Interviewer: The target is aldose 1-epimerase from the Telluria group: MELSITQEDAGHTAEGLPLYIFTLCNRHGMEVRLSTMGGSIACLRAPDRHGRLADVVHAEAPDCGIHLLPAPGRALHRLPWHAVPLVEDASVGLRLVSPGPQSVVATYVLDEANGLSLHCHAPAAAQATLSLRAAFNMAGEGDAGKQLMMVRAGQVVPAGAHEQDVAGTAWDCRSARPAEELPGQARYLLDPDRGENAALRLSDPDSGRLLEIFTNASSIRIGPGDPPTYFWLEPLMPASDGCLKLRCGAT

The starting nanobody, numbered sequentially along its chain, is: QVQLVESGGGLVQAGGSLRLSCAASGRGLSDLAFAWFRRAPGKEREFVAAIRWSDGSTYYTDSVKGRFTISRDHAKNTVSLQMNSLRPEDTAVYYCAALRMRGGIIIVFLSWGQGTRVTVSA

Structure prediction before any mutation:
């Protein structure tokens, strides 16, 4: 497998603006497809314990892509972004720039350790929040409820509720547990003292695929699909210097 | 193996022009594309322009369209980048690369030059 980046036509917006898909490949065969629509992850092909690739991203989930919060007049995840390929000796990447006066600069890099890094910032809105919303099923398809989720968070804000401790409640994911056991969607307040540890792990026991998320986000929103063929994940990062890494491995 | 040597960098005031040249040597040049990439201080090496050796098809990043022109010379085995209307943000080390292209974008990186520095003063 060769280190590469390619561009394909992906249609047009309703206003007639062109859209593209960029495909990034590393030398291990990991493939990431990035859409200029909202700077979203359209595909992430990750190996199981036997090296078999499957797409673990469900791009059909609602509102996938990069968000600026509070939203500017037009939601950035629904706009076409400009893109520039980036190439280093051991990585390929894509720099995306959203349109408008509160533009976001988002830089994806695929490395040779099966890590997809995102660095993003909004120079004109540095006090805002940035997020990447993406949906995952580490089996690729089918029911995702038996997948094991661990979140390094001692506190949670359930939808429609106040912040509470996770200890002694159904919200406690500090030890890995089946994702279907979570009561519903919530914002998890990530422990500040994580060091270099992952903020979240999601694993599929049958295939052995493992996703690890590293971020400087203070919180991450999590919710199930309906039906639960994926779980959407949305780290909430500082718009001054948002950092996220998705690392794919196998157990 | 393809060997690449860049030249033509220098200091220029904003609004000025420079012409970069890349001398290519080796086997199999006719099957290749040649590109310019640039690295600004502290940043990734980003695509600027490419030309397919065989048919002369050109590709440009949006920020340089209308200002930069890539060209090739079969007789001299050179690829050139004419840079007009230069801006301070064009300041970078410019690298020539030999590569294969599919679908109009970069697929395989075969070799790089050592780079030539371009500085655009305000």
């Amino acid at each position: 497998m060769e280190l590469s980046i390619t561009q394909e036509d992906a249609g047009h917006t309703a206003e007639g603006l062109p859209l593209y898909i960029f495909t990034l490949c590393n030398r291990h065969g990991m493939e990431v497809r990035l859409s200029t629509m909202g700077g979203s992850i359209a595909c992430l092909r990750a190996p199981d314990r036997h090296g078999r690739l499957a797409d673990v991203v469900h791009a059909e989930a609602p509102d996938c892509g990069i968000h600026l919060l509070p939203a500017p007049g037009r939601a950035l995840h629904r706009l076409p972004w400009h893109a520039v390929p980036l190439v280093e000796d051991a990585s390929v990447g894509l720099r995306l720039v959203s349109p408008g006066p509160q533009s976001v600069v988002a830089t994806y890099v695929l490395d040779e350790a099966n890590g997809l890094s995102l660095h993003c910032h909004a120079p004109a809105a540095a006090q805002a929040t940035l997020s990447l919303r993406a949906a995952f099923n580490m089996a690729g398809e089918g029911d995702a409820g038996k997948q094991l989720m661990m979140v390094r968070a001692g506190q949670v804000v359930p939808a429609g509720a106040h912040e509470q401790d996770v200890a002694g409640t159904a919200w406690d994911c500090r030890s890995a547990r089946p994702a279907e056991e979570l009561p519903g969607q919530a914002r998890y307040l990530l422990d500040p003292d994580r060091g270099e540890n992952a903020a979240l792990r999601l694993s599929d026991p049958d295939s052995g695929r493992l996703l690890e998320i590293f971020t400087n986000a203070s919180s991450i929103r999590i919710g199930p699909g309906d039906p639960p063929t994926y779980f959407w994940l949305e780290p909430l990062m500082p718009a001054s210097d948002g950092c996220l890494k998705l690392r794919c491995g196998a157990t | 193996q393809v060997q690449l040597v860049e030249s033509g960098g220098g200091l220029v005031q904003a609004g000025g022009s420079l012409r970069l040249s890349c001398a290519a040597s080796g086997r199999g040049l006719s099957d290749l594309a040649f590109a310019w990439f640039r690295r600004a201080p502290g940043k990734e090496r980003e695509f600027v322009a490419a030309i397919r050796w065989s048919d002369g098809s050109t590709y440009y990043t949006d920020s340089v369209k209308g200002r930069f022109t890539i060209s090739r010379d079969h007789a001299k085995n050179t690829v050139s980048l004419q840079m007009n209307s230069l801006r301070p943000e064009d300041t970078a080390v410019y690298y020539c690369a030999a590569l294969r292209m599919r679908g109009g974008i970069i697929i395989v990186f075969l070799s790089w030059g050592q780079g030539t520095r371009v500085t655009v003063s305000a």

Designer: None of these binders has been made or assayed, so all structures and outcomes are computed predictions.

Interviewer: The first step swaps the binder's isoleucine 105 to tyrosine, in CDR3. What happens?

Designer: Ile105 rests against the target's Gln7. With tyrosine, the design ranks far worse and cannot be placed reliably on the target. A large aromatic ring may be hard to accommodate here.

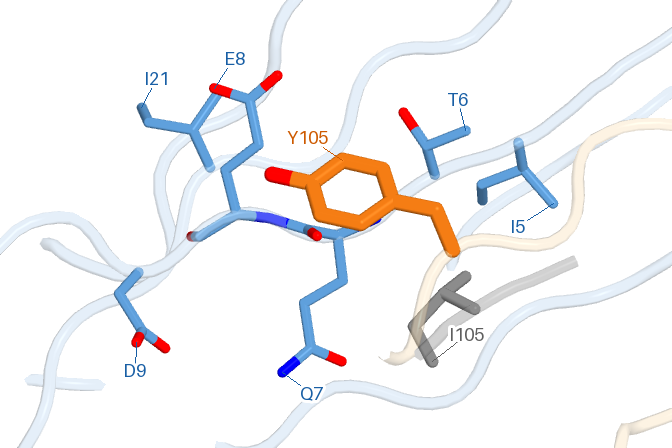
Isoleucine 105 (gray) to tyrosine (orange), overlaid on the earlier pose, with target residues in blue, including Thr6, Gln7 and Glu8. Only one of the repeated predictions is pictured each time, with dashes for its possible hydrogen bonds; the text follows the consensus of the predictions, so the two can differ.

Interviewer: What about isoleucine 107 to glutamine, in the same loop?

Designer: Ile107 only grazes the target from Leu3 to Thr6. The swap is a large predicted loss, leaving no dependable pose. That suggests the position needs a hydrophobic side chain, since a polar amide is costly to shield from water.

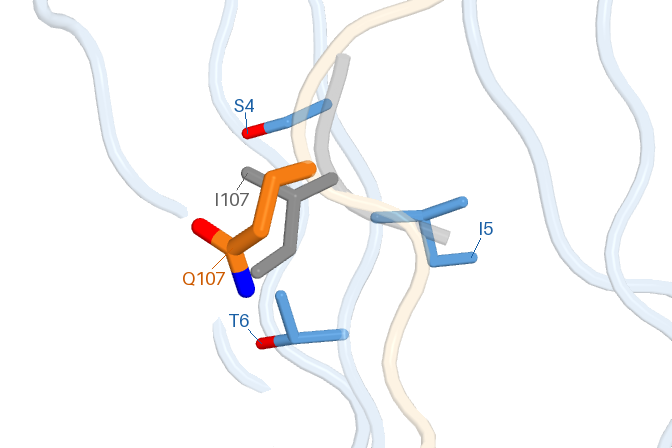
Isoleucine 107 to glutamine, overlaid on the earlier pose beside target Ser4, Ile5 and Thr6.

Interviewer: And isoleucine 107 to leucine?

Designer: Replacing that same loosely touching isoleucine, leucine ranks better and becomes the baseline. Leu107 settles against the target's Thr6. It is similarly hydrophobic but branches farther from the backbone, which probably suits the surface of this target strand.

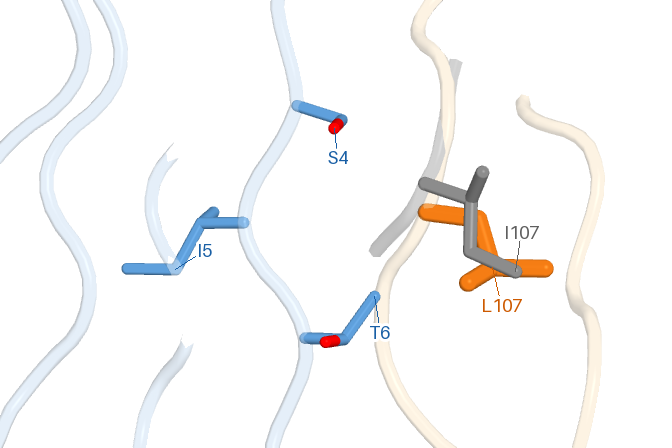
Isoleucine 107 to leucine, with target Ser4, Ile5 and Thr6.

Interviewer: Over in CDR2, how does arginine 52 to asparagine fare?

Designer: Arg52 has no consistent contact with the target, yet the variant is expected to be a much weaker binder. Its placement is uncertain, and the contacts don't explain why.

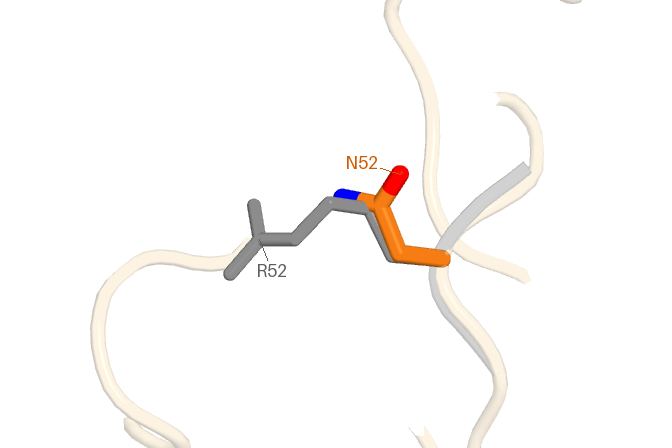
Arginine 52 to asparagine, overlaid on the earlier pose, with no target residue near enough to draw.

Interviewer: Back in CDR3, what does phenylalanine 109 to isoleucine do?

Designer: In the baseline, Phe109 leans on the target's Val87. Isoleucine ranks far worse, and no convincing complex emerges. Hydrophobicity alone seems insufficient here, and a branch next to the backbone may disturb the loop's shape.

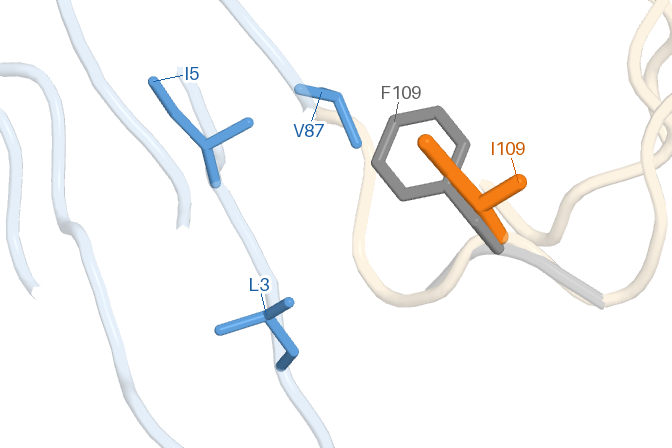
Phenylalanine 109 to isoleucine, overlaid on the earlier pose near target Leu3, Ile5 and Val87.

Interviewer: How about the binder's leucine 107 to tyrosine?

Designer: Leu107 touches the target's Thr6, and this swap is expected to hurt, so leucine stays. Tyr107 lies against the target's Ile5, and their backbones share a hydrogen bond. The binder's Ile106 picks up Thr6, while its Glu46 loses the target's Val84. That loss, or the cost of accommodating a polar hydroxyl, may outweigh the new contacts.

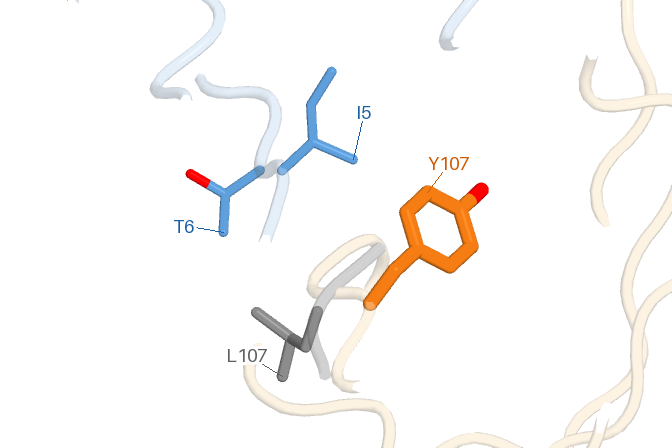
Leucine 107 to tyrosine, with target Ile5 and Thr6.

Interviewer: What comes of the binder's isoleucine 105 to aspartate?

Designer: Giving up the isoleucine that sits on the target's Gln7 is a predicted loss. The nanobody adopts a different pose, where Asp105 presses against the target's Arg78 in a salt bridge but also lies near the target's Asp63. Repulsion between the aspartates, or leaving the earlier pose, may cost more than the bridge returns.

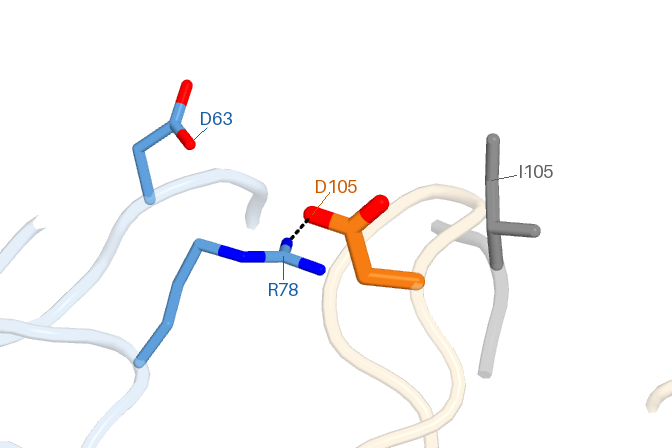
Isoleucine 105 to aspartate, with the old binder overlaid on the new pose near target Asp63 and Arg78.

Interviewer: And the binder's leucine 107 to phenylalanine?

Designer: Compared with leucine on the target's Thr6, this is expected to be a stronger binder, and it becomes the baseline. Phe107 meets the target's Ile5 through both packing and a hydrogen bond between backbones. The binder's Ile105 adds a backbone bond to Gln7, and its Ile106 covers Thr6, so CDR3 appears to pair with the target strand. Tyrosine makes the same Ile5 contacts, which points to its hydroxyl as the likely liability.

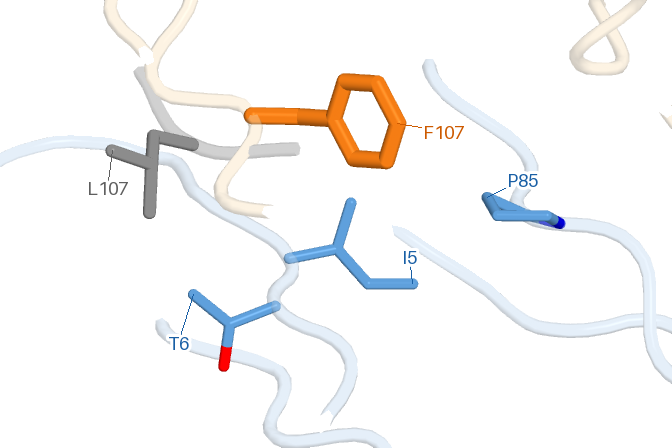
Leucine 107 to phenylalanine, with target Ile5, Thr6 and Pro85.

Interviewer: How does glycine 104 to asparagine, also in CDR3, compare?

Designer: Gly104 just brushes the target's Gln7. The ranking is essentially unchanged, and the baseline keeps glycine. Asn104 makes only glancing contact with the target's Asp9, so neither residue seems to contribute much.

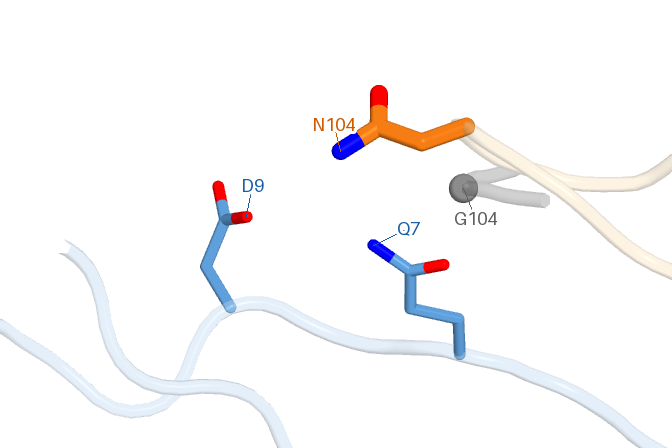
Glycine 104 to asparagine, with target Gln7 and Asp9.

Interviewer: Next door, what about isoleucine 105 to leucine?

Designer: Ile105 now holds the target's Gln7 by packing and a backbone hydrogen bond. Leucine comes out about level, so isoleucine stays. Both contacts persist, suggesting that either of these similarly sized aliphatic side chains will serve.

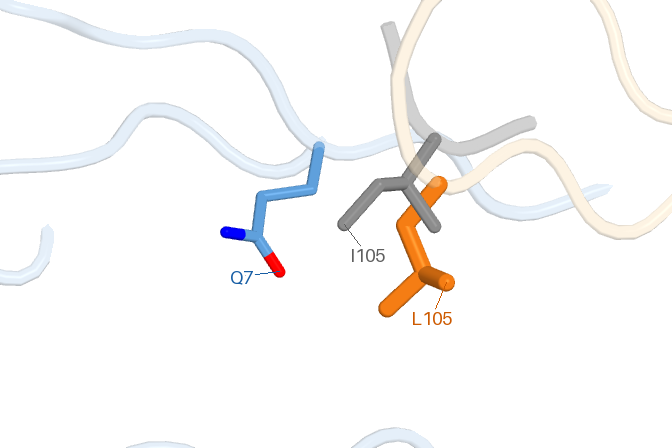
Isoleucine 105 to leucine, with target Gln7.

Interviewer: What happens with the binder's phenylalanine 109 to proline?

Designer: This removes the ring that leans on the target's Val87. The design ranks far better and is the new baseline. Pro109 itself hardly reaches Val87, but contacts shift along the loop. The binder's Arg100 forms a salt bridge with the target's Glu2, Phe107 adds the target's Thr6, and Val108 trades the target's Glu2 for Leu3. Meanwhile, Ile105 gives up its packing and hydrogen bond with Gln7. Proline restricts the backbone in a way that phenylalanine and isoleucine do not, so it may hold CDR3 in a shape that suits its neighbours.

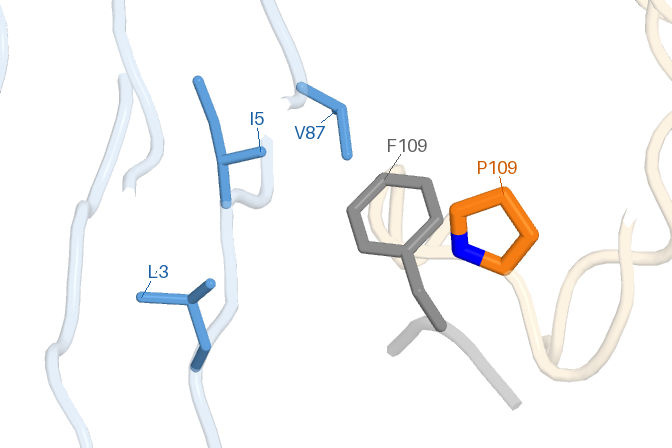
Phenylalanine 109 to proline, with target Leu3, Ile5 and Val87.

Interviewer: With Pro109 in place, how does phenylalanine 107 to leucine rank?

Designer: Phe107 spans the target's Ile5, Thr6 and Pro85, with its backbone bonded to Ile5. Leucine ranks worse. It retains the bond and the packing against Ile5 and Pro85 but lets go of Thr6, and the binder's Val108 loses the target's Val87. The broader ring probably fills this site more completely.

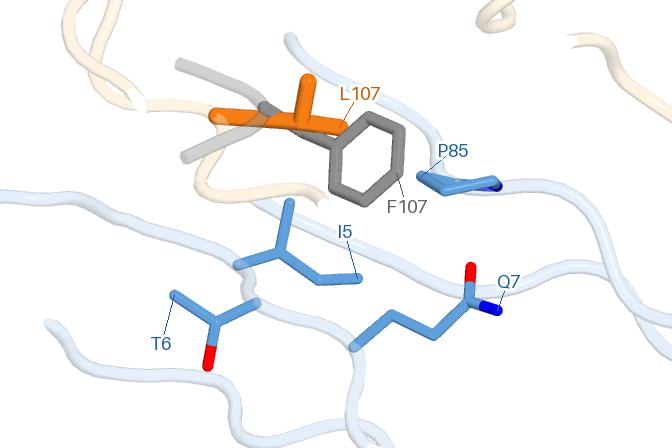
Phenylalanine 107 to leucine, with target Ile5, Thr6, Gln7 and Pro85.

Interviewer: And the binder's valine 108 to leucine?

Designer: Val108 nestles among the target's Leu3, Ser4 and Val87. The predicted loss is large. Of those partners, Leu108 keeps only Ser4. Elsewhere, the binder's Phe107 and Asp62 lose their packing against the target's Thr6 and His82, respectively, although Ile105 regains its backbone bond to Gln7 and Pro109 reaches Val87. The longer side chain likely fits poorly and shifts the interface.

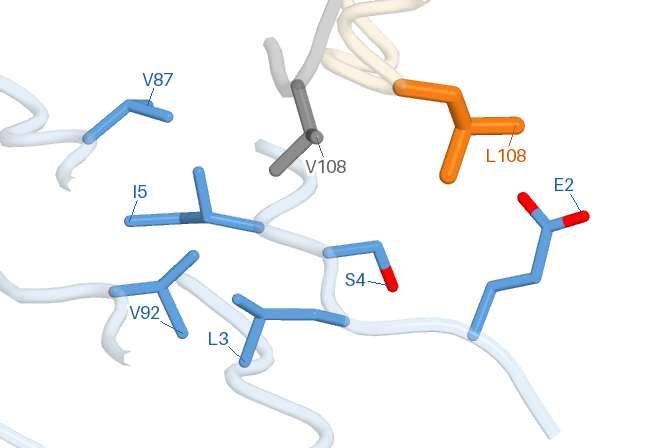
Valine 108 to leucine, with target residues including Leu3, Ser4 and Val87.

Interviewer: What about valine 108 to serine?

Designer: Replacing valine, with its hold on the target's Leu3, Ser4 and Val87, is again expected to hurt. Ser108 touches Ser4 and forms hydrogen bonds with the target's Glu2 and the backbone of Leu3. The binder's Pro109 gains Val87, while its Phe107 loses Thr6. The polar bonds apparently fail to make up for valine's hydrophobic fit.

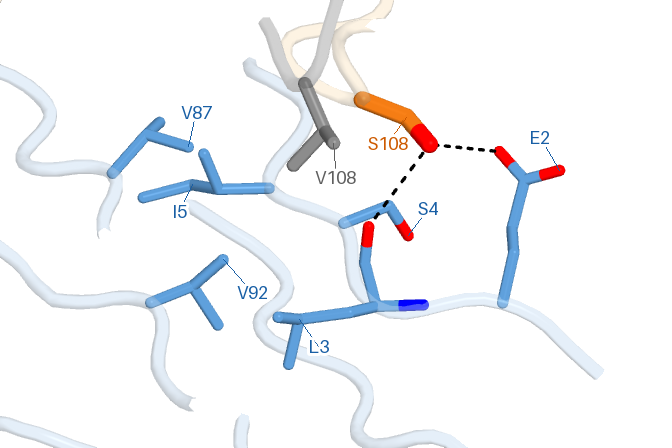
Valine 108 to serine, with target residues including Glu2, Leu3, Ser4 and Val87.

Interviewer: How does the binder's isoleucine 105 to phenylalanine fare?

Designer: In this baseline, Ile105 merely skims the target's Ile5, Thr6 and Gln7. Even so, this step ranks far worse and yields no trustworthy pose. Together with tyrosine, it suggests that aromatic bulk is poorly tolerated here.

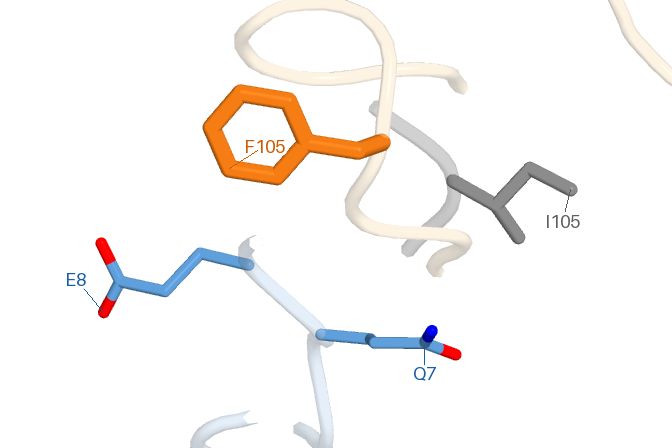
Isoleucine 105 to phenylalanine, overlaid on the earlier pose near target Gln7 and Glu8.

Interviewer: Which design ranks best overall?

Designer: The one carrying isoleucine 107 to phenylalanine and phenylalanine 109 to proline. It ranks far better than the start, and its interface is predicted with confidence. Its sequence is: QVQLVESGGGLVQAGGSLRLSCAASGRGLSDLAFAWFRRAPGKEREFVAAIRWSDGSTYYTDSVKGRFTISRDHAKNTVSLQMNSLRPEDTAVYYCAALRMRGGIIFVPLSWGQGTRVTVSA

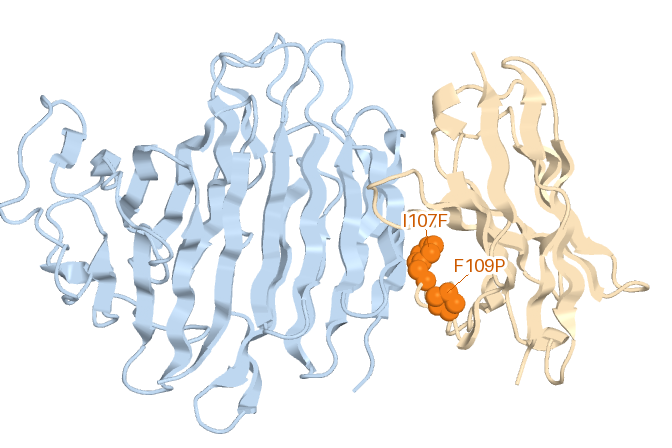
The whole final complex, with the target pale blue, the binder pale orange, and the changed side chains, Phe107 and Pro109, as orange spheres.

Interviewer: So what does this target want from a binder?

Designer: The predictions favor a binder that engages two stretches of the target. The framework takes the strand around Val87. The binder's Arg45 and Phe47 make backbone hydrogen bonds with Val87 and Pro85, respectively, while its aromatic Phe37 and Trp112 press on Val87. Charged residues surround this patch: the binder's Arg39, Arg45 and Glu46 form salt bridges with the target's Glu88, Asp89 and Arg95, in that order. No swap probes these positions, so their roles rest on the modelled contacts alone.

CDR3 takes the target's Glu2 to Thr6, with the binder's Arg100 pairing with Glu2 and its Ile106 covering Thr6. In this loop, the predictions favor a hydrophobic ring without a hydroxyl at 107, a compact valine at 108, and proline at 109, probably for the shape it imposes. An aliphatic residue suits 105.

They disfavor aromatic rings or aspartate at 105, glutamine or tyrosine at 107, the longer leucine or polar serine at 108, and isoleucine at 109. They also favor keeping the binder's Arg52 over asparagine, even though it has no lasting contact with the target.